Nanobody design review: DUF59 domain-containing protein

The target was a DUF59 domain-containing protein from Pseudomonadota, or possibly one domain of it.

Target sequence: MAVKITIADDDVALDTGGIAVDAPLREKAIHALRNVYDPELPINIYDLGLIYGLEIDEAAAKAHITMTLTAPNCPVAEELPRQAQAAVAAATGFATTLKLTFDPPWNKNDLTLDVKLALGLL

Starting nanobody, numbered sequentially along the chain: QVQLQESGGGLVQAGSSLRLACAATGSISSIEVMGWYRQAPGKQRGMVAIIRSDGSTDYADSVKGRFTISRDNAKNTVYLQMNSLKPEDTATYYCHAQTSSRSGLEWNGYPYWGQGTQVTVSS

Predicted starting complex, target first:
């Protein structure tokens, strides 16, 4: 279990399930992704910059996620994508697909200063 | 395909408890998430509680501390123990399951829903 870190005021999550029931589906999906953590890092996968794309088509009742990992040989390469897909599927109730890609590779230098400080990357 | 059968709803007074059950049959080995959603008249369907294949759980804020989700793997059944029920908990409760399958670098999930069971809480 990793220590959870909240990085920004508008990123200060309400408790799990604390988002409004009538909030837009995109906001619900992002909230769900902010509750998924890499087991080695104290930042959720959304704020860590692992989510390259999140597309929600309400008319088709479909969601699609494009994501990466911090490294191609990461030991969580199977589990973390599964958790991300399941989080969005549960938040939306939609059929949800996810593509894992390493192009572009994840770059720690693209993180905000707050996230870099939280991870000790400065 | 996955089939979901709910049971346990009813009419109760505020402060009472109920236990919902949802049994899954069919292609159940690929289920990664099971749980409960609810919809009251004039409201959107919303998540109440979920349990993932690794045993982790999530709850809506409005039910934390009062509701508990659990799973009996031998019966492929999830339960929702609802304590200290309030009139605001009145809704149709739907069992939900989400499958997950992987093909290379792609993961695909498909949602399944029960027919719903009514829970009515009188003051």
């Amino acid at each position: 279990m990793a220590v959870k870190i909240t990085i920004a005021d508008d990123d200060v999550a309400l408790d799990t399930g604390g988002i409004a029931v009538d909030a837009p589906l995109r906001e619900k999906a992002i909230h769900a992704l902010r509750n998924v953590y890499d087991p080695e890092l104290p930042i959720n996968i959304y704020d860590l910059g692992l989510i390259y794309g999140l597309e929600i088509d309400e008319a088709a009742a479909k969601a699609h996620i494009t994501m990466t990992l911090t490294a191609p040989n990461c030991p969580v390469a199977e589990e973390l994508p599964r958790q991300a897909q399941a989080a969005v599927a549960a938040a939306t109730g939609f059929a949800t697909t996810l593509k894992l890609t390493f192009d572009p590779p994840w770059n720690k230098n693209d993180l905000t200063l707050d996230v870099k400080l939280a991870l000790g990357l400065l | 395909q996955v089939q979901l059968q709910e049971s346990g709803g009813g009419l109760v007074q505020a402060g009472s408890s109920l236990r919902l059950a949802c049994a899954a049959t069919g292609s159940i080995s690929s289920i990664e998430v099971m749980g409960w959603y609810r919809q009251a008249p004039g409201k959107q369907r919303g998540m109440v509680a979920i349990i993932r294949s690794d045993g982790s759980t999530d709850y809506a804020d409005s039910v934390k501390g009062r509701f508990t989700i659990s799973r009996d793997n031998a019966k492929n059944t999830v339960y929702l123990q609802m304590n200290s029920l309030k009139p605001e908990d009145t809704a149709t409760y739907y069992c939900h399951a989400q499958t997950s399958s992987r093909s290379g670098l792609e993961w695909n999930g498909y949602p399944y829903w029960g027919q719903g069971t009514q829970v009515t809480v009188s003051s």

All structures and changes in binding described here were computed, and none was measured.

1. The binder with W107D was predicted to bind far less avidly than the starting design, which remained the baseline. Trp107, in the binder's CDR3, had rested against the target's helical residues Glu78, Pro81, Arg82 and Gln85 and its strand residues Leu98 and Leu100, with a backbone hydrogen bond to Leu98. The variant could not be placed reliably on the target. Aspartate was probably too small to cover this surface, and its charge ill suited to the leucines and Glu78.

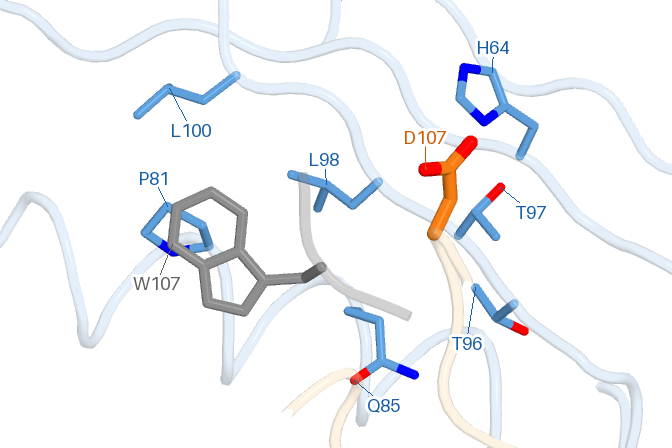
W107D laid onto the earlier pose near target Pro81, Gln85, Leu98 and Leu100, with the old side chain gray, the new one orange and target residues blue. The close-ups each come from a single predicted structure, whose polar contacts are dashed; a bond that most other predictions lack is treated as absent in the text.

2. P111N sharply worsened predicted affinity and was dropped. Pro111 in CDR3 had lain against target Gly93, Phe94 and Ala95, where a loop runs into a strand. With asparagine, no dependable binding arrangement emerged, suggesting that a polar amide was a poor match for this largely nonpolar spot.

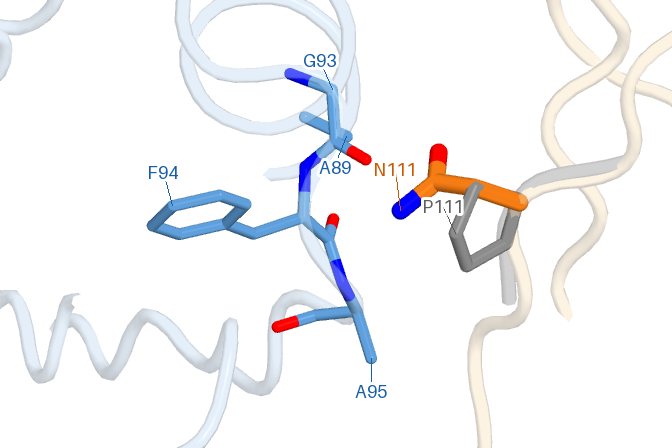
P111N laid onto the earlier pose, with target Ala89, Gly93, Phe94 and Ala95.

3. Y110E was a predicted winner for binding and became the baseline. Tyrosine and glutamate at this CDR3 position both only grazed target Ala95, so direct contacts did not explain the gain. Elsewhere, binder Asp54 no longer sat close to target Glu79, and relief of that repulsion between negative charges may have helped.

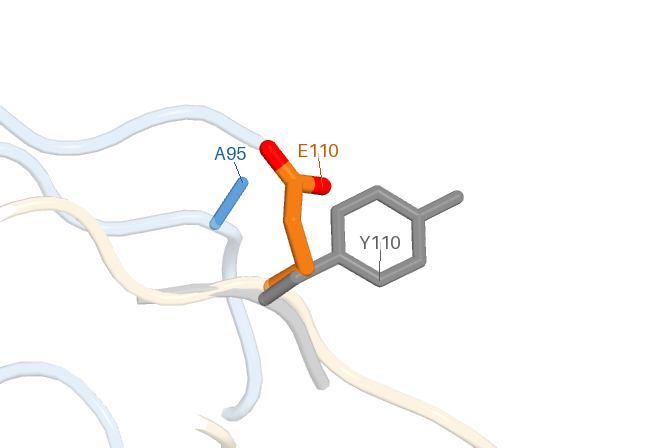
Y110E beside target Ala95.

4. For the W107Y variant, modelled binding deteriorated, and the baseline stood. Tyrosine kept the backbone bond to target Leu98 and the packing against Pro81, Arg82 and Leu98, and added a hydrogen bond to the backbone of Ala77. It gave up packing against target Glu78, Gln85 and Leu100, while binder Gln98 lost its bond to the backbone of target Phe94. The new hydrogen bond apparently could not replace the reach of tryptophan's larger ring system.

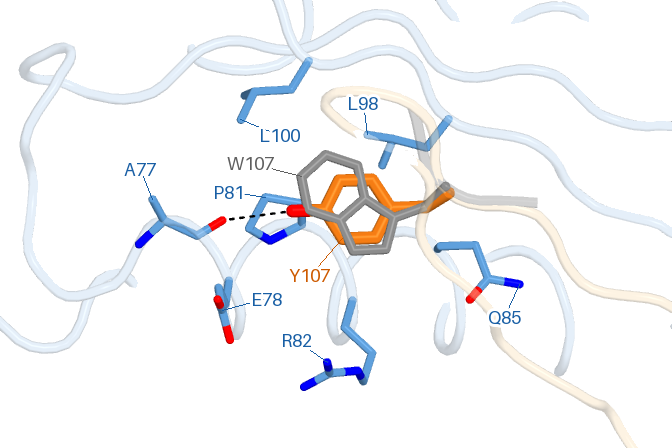
W107Y among target Ala77, Glu78, Pro81, Arg82, Gln85, Leu98 and Leu100.

5. If tested, L105V was expected to come out behind the baseline, and it was not kept. Like leucine, valine at this CDR3 position touched target Leu100 and paired with it backbone to backbone. The local contacts therefore offered no explanation, although the loss of the hydrogen bond from binder Gln98 to target Phe94 may have contributed.

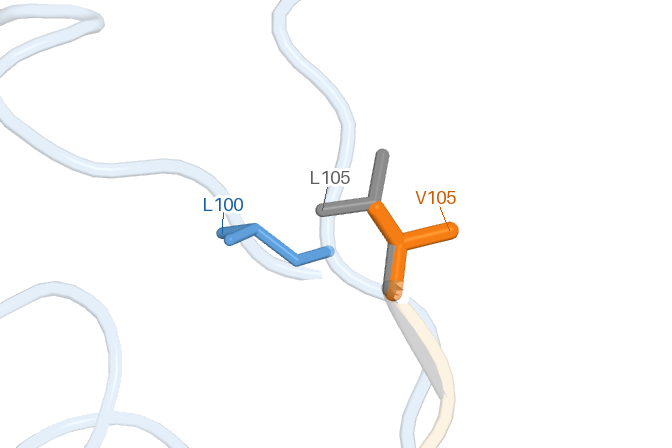
L105V beside target Leu100.

6. The binder with L105I was predicted to bind less avidly than the baseline, so leucine stayed. Isoleucine preserved the backbone bond to target Leu100 but leaned on Lys99 instead, and binder framework residue Trp113 lost contact with target Gly93. Either change might have accounted for the decline.

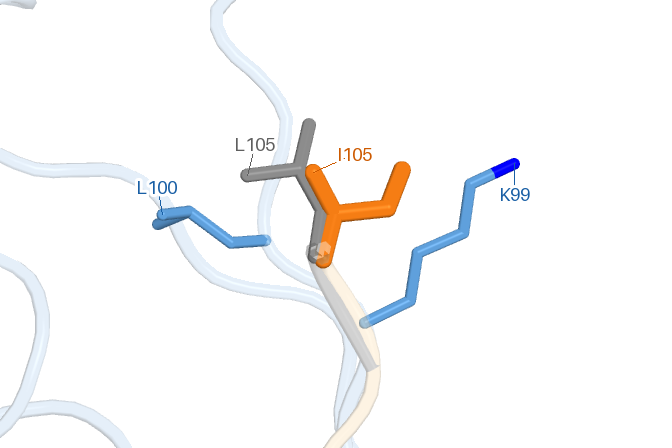
L105I with target Lys99 and Leu100.

7. R52F improved computed affinity, making Y110E/R52F the baseline. Arg52 in CDR2 had made no lasting contact, whereas phenylalanine settled against Ala86, Ala87 and Ala90 on the target helix. Binder Val33 also gained contact with target Ala86 and Ala90, and binder Tyr37 gained a hydrogen bond to the backbone of target Gly93. The small alanine side chains probably offered a shallow, nonpolar surface better suited to an aromatic ring than to a flexible, charged chain.

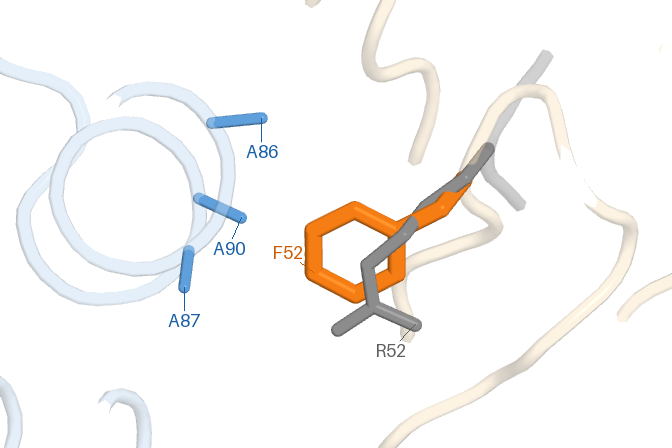
R52F with target Ala86, Ala87 and Ala90.

8. W107Y, made on the updated baseline, was a predicted loser for binding and was discarded. Tyrosine again held target Pro81, Arg82 and Leu98 but not Glu78, Gln85 or Leu100. Binder Glu106 gained a salt bridge to target Lys99, and the backbone of binder Asn108 bonded to target Gln85. These additions seemed insufficient to offset the smaller ring, the broken salt bridge between binder Glu32 and target Arg82, and binder Val33's lost contacts with the helix.

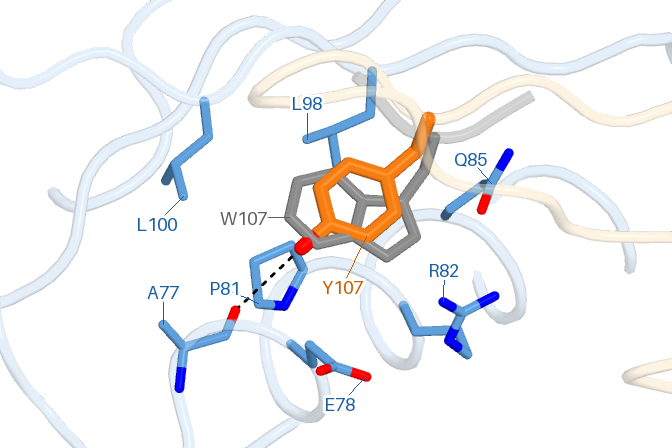
W107Y with target Glu78, Pro81, Arg82, Gln85, Leu98 and Leu100.

9. For the I50L variant, predicted binding weakened, and isoleucine was retained. Both side chains at this CDR2 position met target Ala90. With leucine, however, target Gly93 lost its hydrogen bond from binder Tyr37 and its contact with binder His96, and binder Phe52 slipped off target Ala87. Isoleucine, which branches closer to the backbone, may have supported the surrounding interface better.

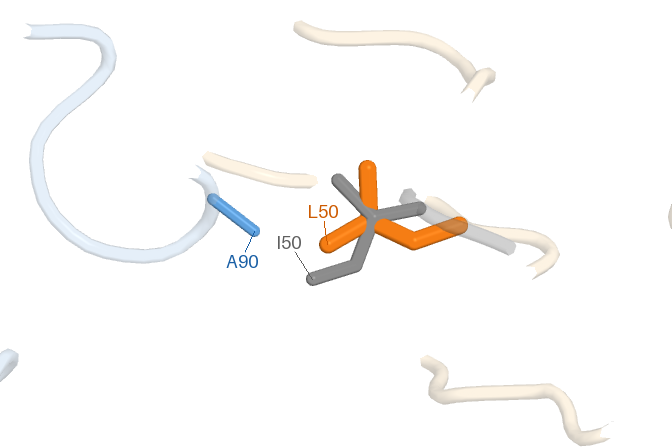
I50L beside target Ala90.

10. If tested, F52L was expected to finish about level with the baseline, which kept Phe52. Leucine only brushed target Ala86 and Ala90, where phenylalanine had covered both along with Ala87. The thinner contacts did not explain the even result. Part of the gain in trial 7 may thus have come from replacing arginine with something nonpolar, aromatic or not.

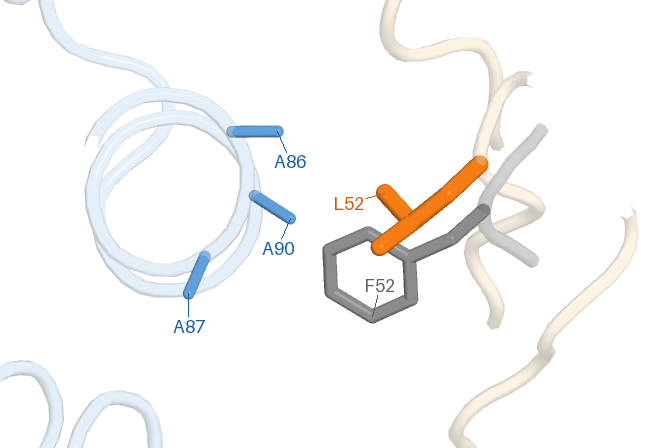
F52L with target Ala86, Ala87 and Ala90.

11. The binder with L105I, now alongside Phe52, was predicted to bind about as avidly as the baseline and was not adopted. Isoleucine again shifted its packing from target Leu100 to Lys99 and kept the backbone bond, but this time nothing was lost elsewhere. Its earlier penalty therefore seemed to depend on the rest of the design rather than on that shift alone.

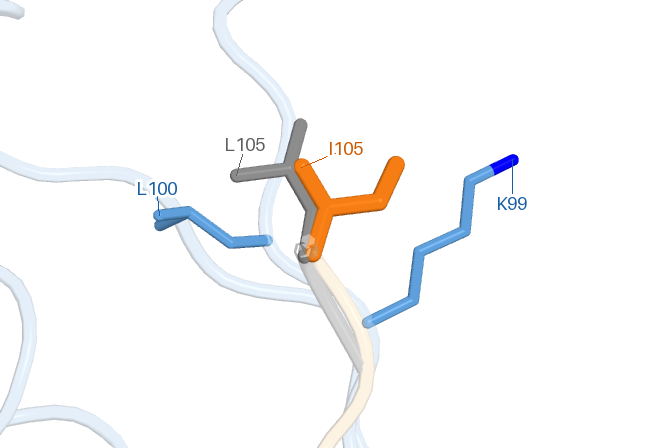
L105I near target Lys99 and Leu100.

12. P111L worsened modelled affinity and was set aside. In this baseline, proline touched target Phe94 and Ala95, and leucine reached Gly93 as well. However, binder Val33 and Ile50 both lost contact with target Ala90, and binder Tyr37 lost its bond to target Gly93. The bulkier side chain may have wedged the neighbouring surfaces apart.

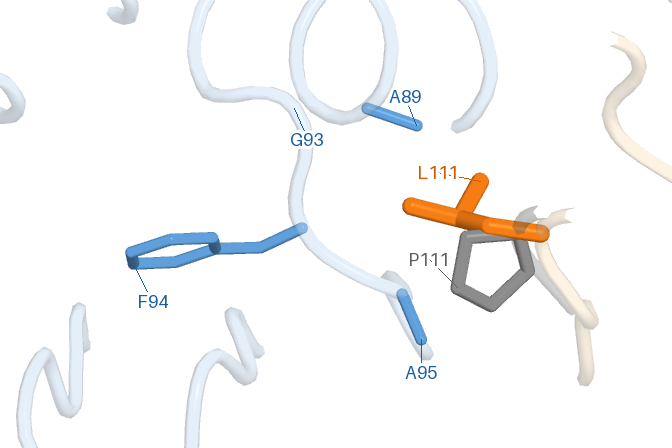
P111L with target Ala89, Gly93, Phe94 and Ala95.

13. N108Q was roughly neutral for predicted binding, and the baseline stayed. Both amides at this CDR3 position lay against Thr97 on the target strand, so glutamine's extra length appeared to add nothing useful.

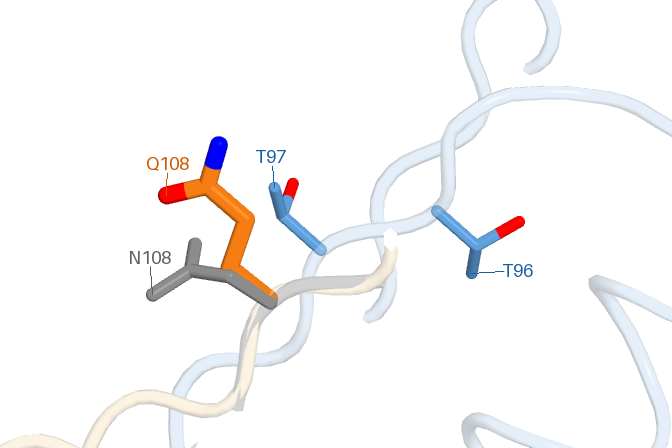
N108Q with target Thr96 and Thr97.

14. For the T99H variant, computed binding persisted essentially unchanged, and the mutation was not carried forward. Thr99 in CDR3 had only skimmed target Gln85, and histidine found no consistent partner. The position probably contributed little with either side chain.

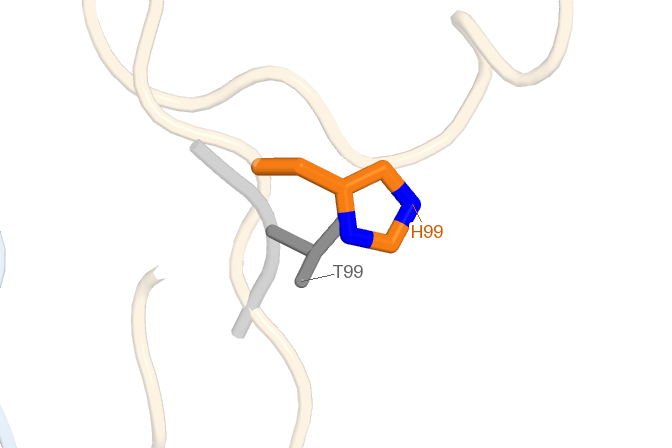
T99H, with no target residue close enough to be drawn.

15. If tested, P111A was expected to come out ahead of the baseline, and it was adopted. Alanine kept contact with target Ala95 but not Phe94. The backbone of binder Asn108 gained a hydrogen bond to target Gln85, while binder Phe52, Trp107 and Asn108 stopped packing against target Ala87, Gln85 and Thr97, respectively. These mixed changes did not clearly explain the gain. Taken with the asparagine and leucine results, they suggested a site suited to a small nonpolar residue, where alanine may also have let the backbone adjust more freely than proline.

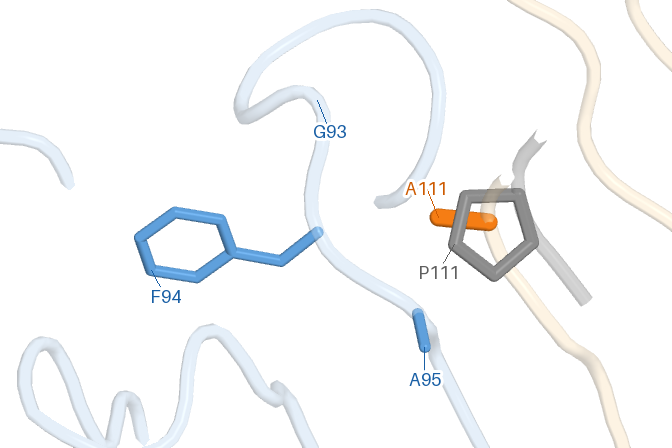
P111A with target Gly93, Phe94 and Ala95.

The best design overall was R52F/Y110E/P111A. It was predicted to bind far better than the starting nanobody, and its interface was modelled with confidence.

Final sequence: QVQLQESGGGLVQAGSSLRLACAATGSISSIEVMGWYRQAPGKQRGMVAIIFSDGSTDYADSVKGRFTISRDNAKNTVYLQMNSLKPEDTATYYCHAQTSSRSGLEWNGEAYWGQGTQVTVSS

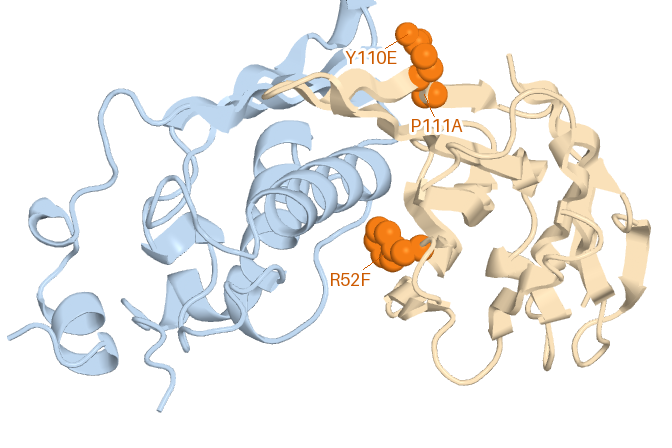
The whole final complex, with the target pale blue, the binder pale orange and the side chains of R52F/Y110E/P111A as orange spheres.

The predictions favored a binder whose CDR3 paired with the target strand, through backbone bonds from binder Leu105 and Trp107 to target Leu100 and Leu98, and set a large aromatic side chain between strand and helix. Tryptophan was the best residue tried at binder position 107, and leucine the safest at 105. The target's alanine patch suited nonpolar binder residues: Val33, isoleucine at 50, and phenylalanine or leucine at 52. Binder position 111 did best with alanine, and 110 did better with glutamate than tyrosine despite scarcely touching the target.

Around this core, binder Glu32 and Arg102 formed salt bridges with target Arg82 and Glu78, binder Ser100 bonded to target Gln85, and binder Tyr37, Asp61 and Gln98 bonded to the target backbone, although no trial mutated these residues. The predictions argued against aspartate or tyrosine at binder position 107, a polar or bulky residue at 111, arginine at 52, and even the conservative swaps to leucine at 50 or valine at 105.